# Fitting a helical minibinder to a DUF393 protein

A phenylalanine sits on a loop between helices, with a proline beside it and a stretch of oily side chains on either side. This is our landmark on the target, a DUF393 domain-containing protein from a Flavobacteriaceae bacterium. Every structure we discuss, and every gain, loss or tie, is a computational estimate rather than a measurement.

Here is the target: MRFLIYDDECDFCCSIVRKLTSLSSKSGITYIPLKSPKGEELRNYYNLQNVNSVIYLDGKDNIYIKAIAVLNVFRIMKFPYNLIYLFKIFPVSVLNFIYDFIAKNRMKIK

And here is our starting binder, with 89 residues: LREFILRLKKLFKKAMKEYYKQLIKKIRKEAKKKIKEVKKKLKGKKAKKEIKKIRKEAKKKIKLAKKRYKFDMKQMEFFFALLLRYADQ

Here is the predicted structure of the unmutated complex.
Amino acid sequence: MRFLIYDDECDFCCSIVRKLTSLSSKSGITYIPLKSPKGEELRNYYNLQNVNSVIYLDGKDNIYIKAIAVLNVFRIMKFPYNLIYLFKIFPVSVLNFIYDFIAKNRMKIK
Amino acid sequence: LREFILRLKKLFKKAMKEYYKQLIKKIRKEAKKKIKEVKKKLKGKKAKKEIKKIRKEAKKKIKLAKKRYKFDMKQMEFFFALLLRYADQ
């Protein structure tokens, strides 16, 4: 079962979840707020208690965080949205910096 | 969809510019630290030779970072142009 654990206080993260929901009602992804009881249960199970970013669990024992989580969720979307996965060509350090930068700006859009 | 992609592009571009700005600052800071260490341990010609080497290496790293920045910005423009083309479908 696929889970996307997202920060419901992050405008960027919420915007992504809203877009994903509108793109595919049948993607099989269960969206879990990070600070929900279920979100904390999953984070404890996978030893991700200190991870305060988006987490994607693909149902195949793969765990993705931050920018890579976002890219892997879009990978399974239909054309043309799966083209977002092409951004994987950028170095992970650059992608995660951009993720963190965008996530910081969301704190002002409450 | 188009407006979301345009907003994302603006933030992505700003963040990438900041990433490379901070990278170049880090390179300069590390070089300055190394030069300070050399001045504590060496004197005269040996110190001058080692400092020149440190500055040459830092200049090379900064040139590479600027080249990477230009490449990454060009690739970003291409990918967002592609996304926007299909956003109208």

The landmark is the target's Phe90, and both binder helices reach it. Each round mutates the parent sequence, meaning the best design so far. Mutated residues always belong to the binder, and the residues they touch belong to the target.

## Y19F

We begin on the first helix, where Tyr19 hydrogen-bonds to Ser93 and rests against Val94 and Phe97. The predicted effect of Y19F on target engagement is negligible, so the parent stays. Phenylalanine keeps the packing without the hydrogen bond, suggesting that the hydroxyl is dispensable.

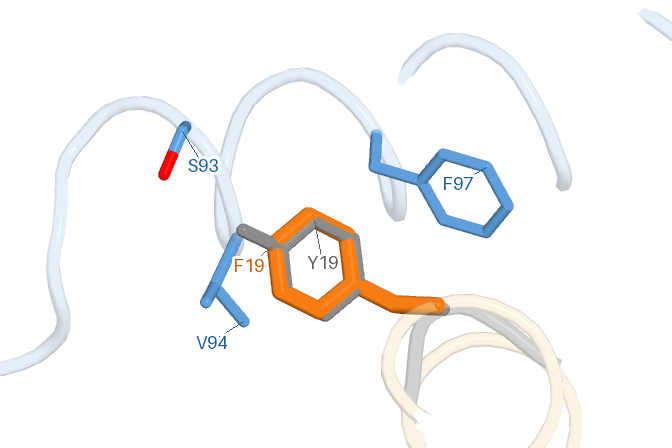
Y19F beside Ser93, Val94 and Phe97, with the old side chain gray, the new one orange and target residues blue. Here and below, any dashes link polar atoms that lie close in one sampled model; only those that persist from model to model count as bonds in the text.

## Y19E+Y20F+F80I

Now we change Tyr19 together with Tyr20, which grazes Val94, and Phe80, which meets Phe87. So, this variant versus the parent sequence: predicted binding is far weaker, and we drop it. No reliable pose emerges. Glutamate may suit Tyr19's oily surroundings poorly, but we cannot separate the three mutations.

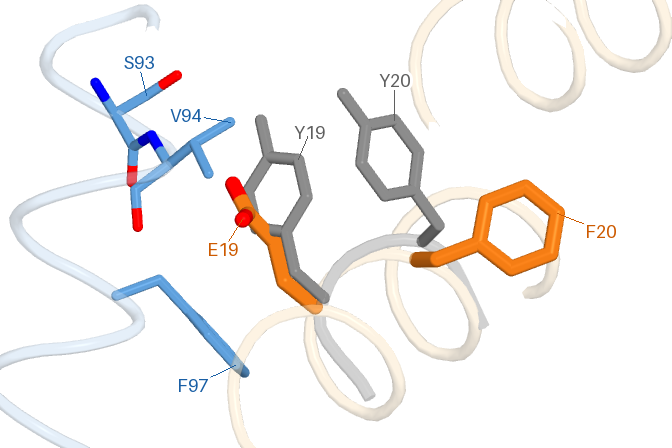
Y19E+Y20F laid onto the parent's pose, near Ser93, Val94 and Phe97.

## K14L+A15I+E18F

Lys14 lies against Phe101, Ala15 against Ile98 and Phe101, and Glu18 against Phe97. The K14L+A15I+E18F substitutions sharply reduce predicted affinity and are discarded. The binder's placement becomes uncertain. Hydrophobicity alone evidently isn't enough; perhaps isoleucine crowds the space where alanine fits.

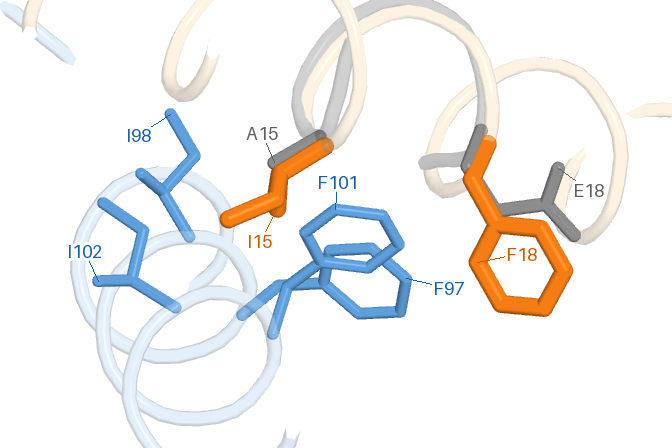
A15I+E18F laid onto the parent's pose, near Phe97, Ile98, Phe101 and Ile102.

## F4Y

Phe4 only brushes Ile16. In the model, F4Y looks like neither a better nor a worse binder, and we keep the parent. Tyrosine brushes Ser15 instead, so its hydroxyl apparently finds little to do.

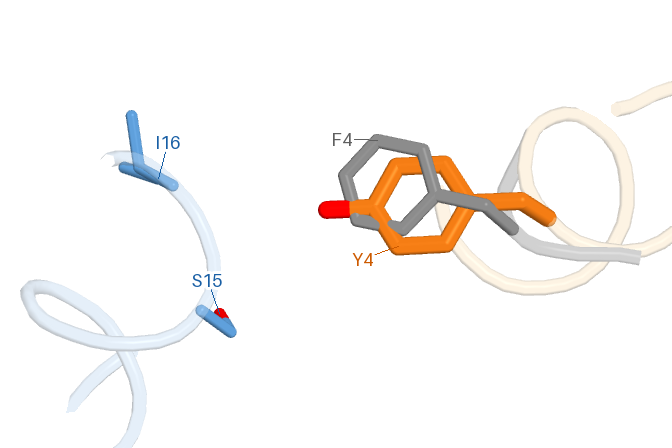
F4Y near the target's Ser15 and Ile16.

## R7N

Arg7 makes glancing contact with Ile109. With R7N, computed engagement is comparable to the parent's, so we move on without it. Asparagine has no steady partner, while the binder's Leu11 picks up Met107 and its Phe12 picks up Leu95. The arginine seems to contribute little.

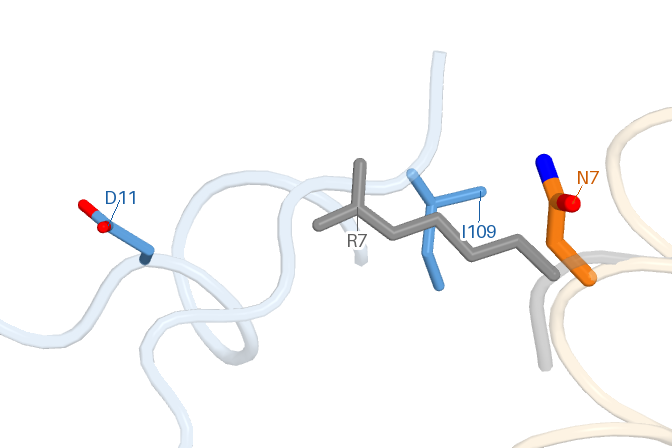
R7N near the target's Asp11 and Ile109.

## L82S

On the second helix, Leu82 leans on the target's Leu83. So, L82S versus the parent: the variant is expected to bind more weakly, and we leave it behind. Serine loses that contact, and the binder's own Leu83 leaves Phe87, although its Phe4 gains Lys19. A small polar side chain probably covers this greasy patch less well.

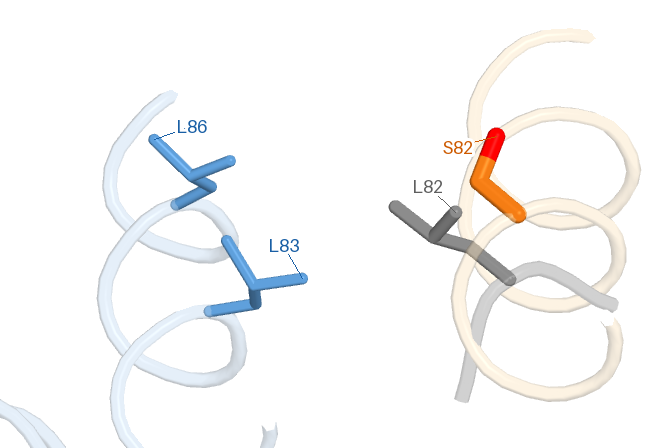
L82S beside the target's Leu83 and Leu86.

## F12L

The binder's Phe12 nestles among Phe87, Phe90 and Ile98. The F12L substitution lowers predicted affinity, so phenylalanine stays. Leucine merely skims Ile98 and Ile102, though the binder's Phe4 again gains Lys19. Leucine is oily too, but likely lacks the reach and flat face to engage both target rings.

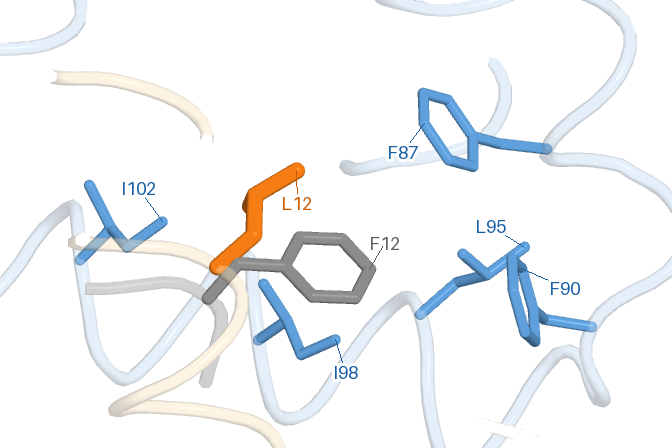
F12L among Phe87, Phe90, Leu95, Ile98 and Ile102.

## L11V

Next door, Leu11 rests on Ile102. L11V looks, by prediction, about as good as the parent, and is not adopted. Valine holds Ile102 and adds Phe101, so a shorter side chain appears sufficient.

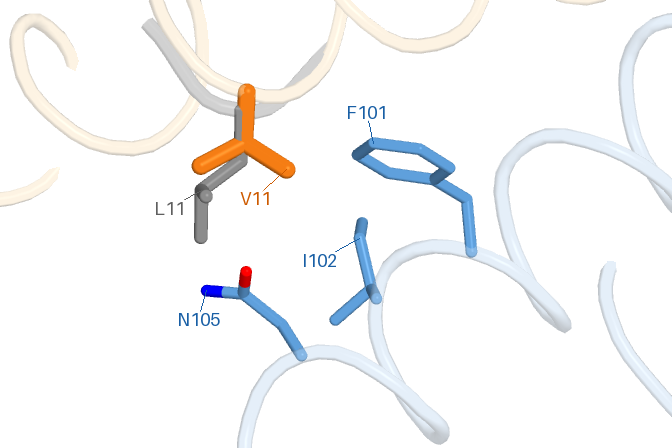
L11V near Phe101, Ile102 and Asn105.

## F12D+K14I+L83F

Here we mutate Phe12 in its aromatic cluster, Lys14 beside Phe101, and Leu83, which touches the target's Leu83, Ile84 and Phe87. Modelled engagement falls steeply, and the parent stands. There is no trustworthy pose to inspect. Burying aspartate among hydrophobic residues is a plausible cause, though the other mutations may contribute.

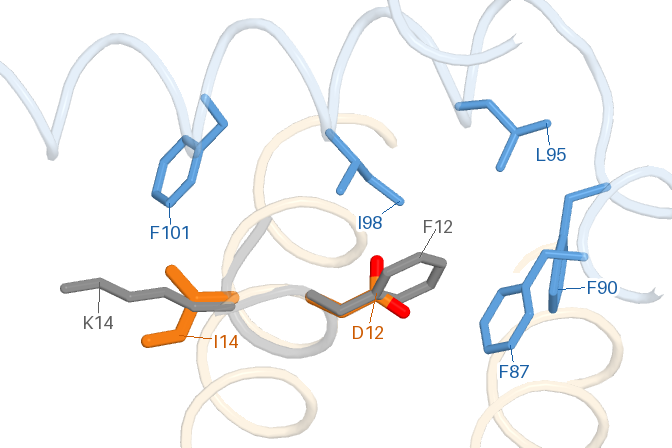
F12D+K14I laid onto the parent's pose, near Phe87, Phe90, Ile98 and Phe101.

## F4L+E18N+Y19E

Phe4 sits lightly on Ile16, while Glu18 and Tyr19 share Phe97. So, this trio versus the parent: much weaker predicted binding, and we reject it. Again the pose is unresolved. Both variants containing Y19E fare badly, which casts suspicion on that glutamate without isolating it.

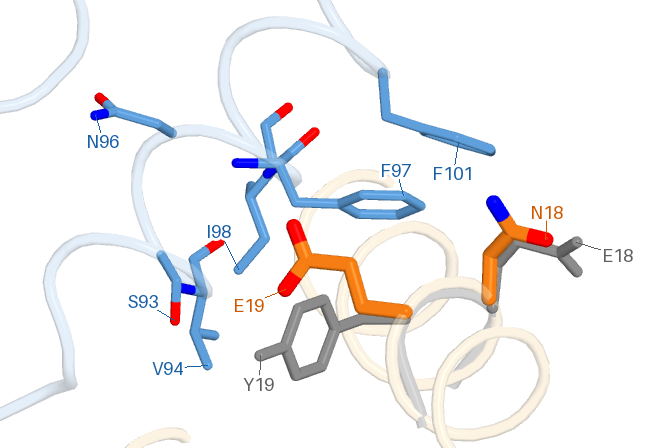
E18N+Y19E laid onto the parent's pose, near Ser93, Val94, Phe97 and Phe101.

## L11Q

We return to Leu11 and its partner Ile102. The L11Q substitution is neutral for predicted affinity, leaving the parent unchanged. Glutamine still lies against Ile102, presumably using its methylene groups, so this position seems to tolerate a polar tip.

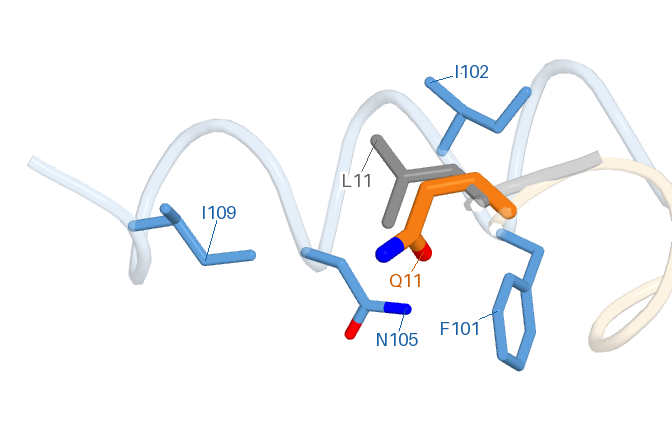
L11Q near Phe101, Ile102, Asn105 and Ile109.

## D72L

Asp72, on the second helix, sits against our landmark, Phe90. D72L looks like a better binder in the model and becomes the parent sequence. Leucine covers both Phe90 and Pro91, although the binder's Leu83 loses Phe87. The likely gain comes from replacing a carboxylate, which prefers water, with hydrocarbon that matches this nonpolar loop.

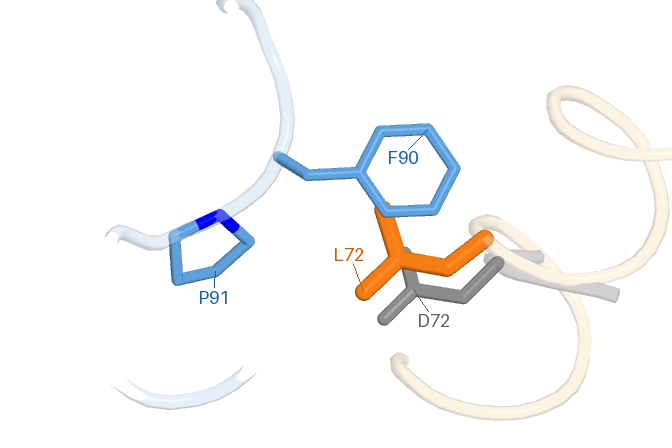
D72L beside Phe90 and Pro91.

## Y86G

Tyr86 lies over the target's Phe79, Pro80 and Leu83. The computed effect of Y86G on engagement is minimal, and we retain tyrosine. Glycine hardly reaches the target's Phe79 and Pro80. Losing a whole ring so cheaply suggests that these contacts are peripheral.

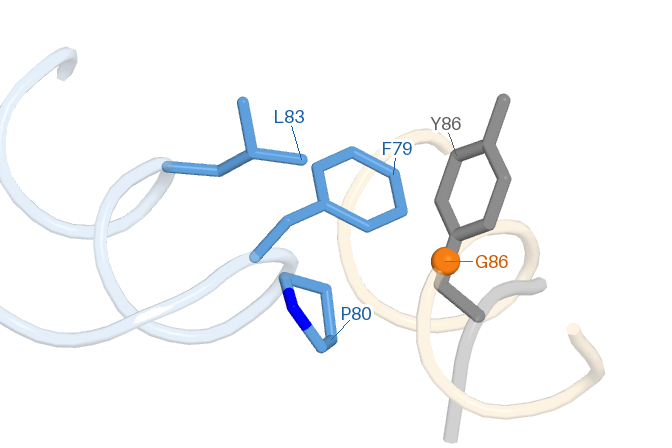
Y86G near the target's Phe79, Pro80 and Leu83.

## L8V+Y20W+Q22D

In the current parent, Leu8 touches the target's Phe12, Tyr20 touches Val94, and Gln22 touches Phe97. So, variant versus parent: they are predicted to bind about equally, and the parent stays. Valine and tryptophan keep their partners, while aspartate almost loses Phe97. These positions may be forgiving, or the effects may cancel.

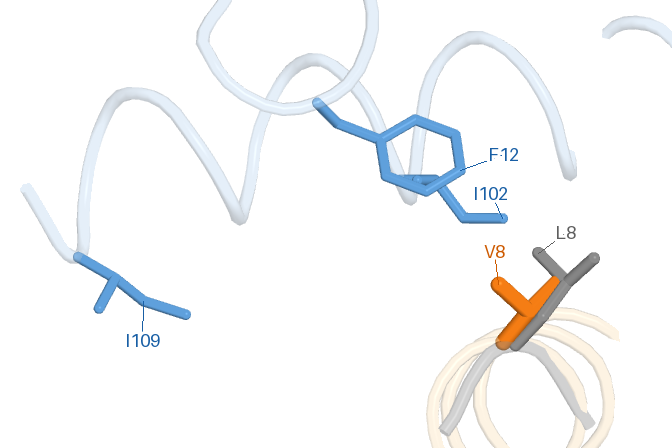
L8V near the target's Phe12, Ile102 and Ile109.

## L1D+L11Q+A15G

Leu1 rests on Tyr81, Leu11 now reaches Ile102, Met107 and Ile109, and Ala15 faces Ile98 and Phe101. The L1D+L11Q+A15G substitutions enhance predicted affinity, and all three go forward.

Gln11 keeps Ile102 and hydrogen-bonds to Asn105, while Asp1 and Gly15 make only faint contacts. Elsewhere, the binder's Ile5 gains Tyr81, its Phe12 gains Leu95 and its Met16 gains Val94. Perhaps glycine lets the helix settle closer. But L11Q alone was neutral in an earlier parent, and no single mutation can take the credit.

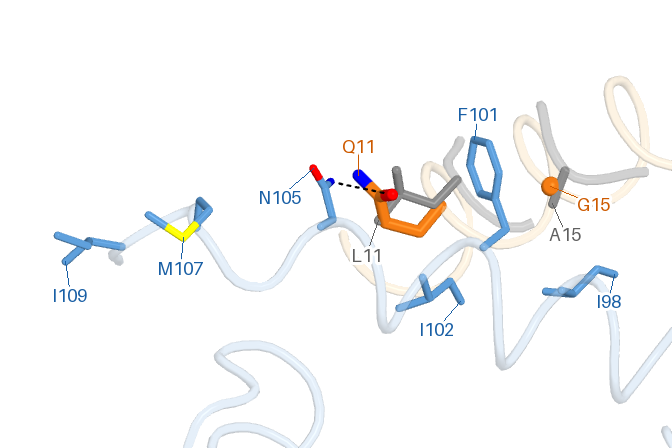
L11Q+A15G near Ile98, Phe101, Ile102 and Asn105.

## F12H

The binder's Phe12 now contacts Phe87, Phe90, Leu95 and Ile98. F12H looks like a worse binder by prediction, so we set it aside. Histidine retains only Phe87 and Ile98, and the binder's Met16 loses Val94. Taken with F12L, this suggests that the pocket wants a ring that is both large and nonpolar.

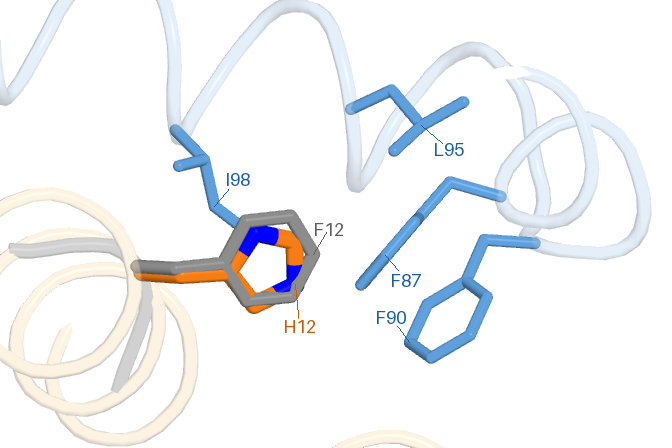
F12H among Phe87, Phe90, Leu95 and Ile98.

## Q22M+F79Y+Y86G

Gln22 meets Phe97, Phe79 spans the target's Leu86, Phe87, Ile89 and Phe90, and Tyr86 covers the target's Phe79 and Pro80. Predicted engagement is comparable to the parent's, which we keep. Met22 and Tyr79 preserve their contacts, while Gly86 barely reaches its neighbors. The binder's Arg7 gains Lys110, but its Met16 loses Ile98 and its Tyr20 loses Val94. Retaining a ring at 79 may help explain the tie.

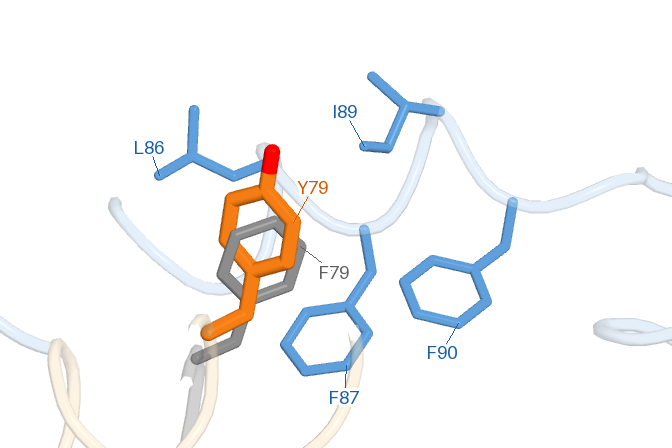
F79Y beside the target's Leu86, Phe87, Ile89 and Phe90.

## What this target wants

Our best design carries L1D+L11Q+A15G+D72L. Its modelled interface is confident, and it is predicted to bind far better than the starting design.

Here is its sequence: DREFILRLKKQFKKGMKEYYKQLIKKIRKEAKKKIKEVKKKLKGKKAKKEIKKIRKEAKKKIKLAKKRYKFLMKQMEFFFALLLRYADQ

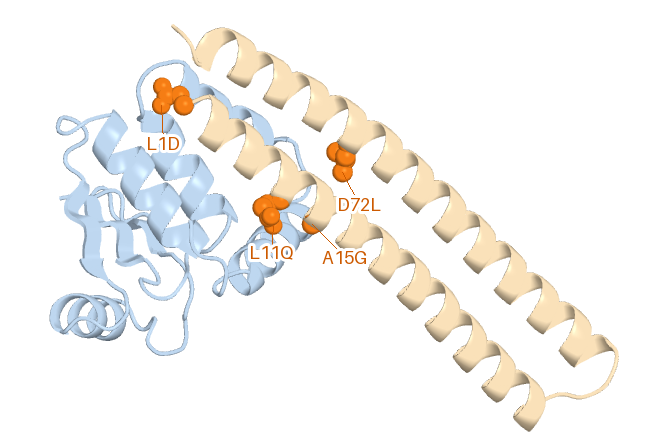
The final complex, with the target pale blue, the binder pale orange and the changed side chains as orange spheres.

The predictions favor well-fitted hydrophobic packing around the target's Phe87, Phe90 and Ile98. On the binder, they favor phenylalanine at 12 over leucine or histidine, and leucine at 72 over aspartate. Position 19 accepts either tyrosine or phenylalanine against Val94 and Phe97. The binder's Met16, Phe79, Phe80 and Leu83 fill out the interface, although none is tested alone.

Glycine at 15 and glutamine at 11 are favored in combination with aspartate at 1. Binder positions 4, 7, 11 and 86 tolerate the single changes tried. The predictions argue against serine in place of Leu82 and, less certainly because those mutations come in groups, against acidic residues at 12 or 19 and added hydrophobic bulk across 14, 15 and 18.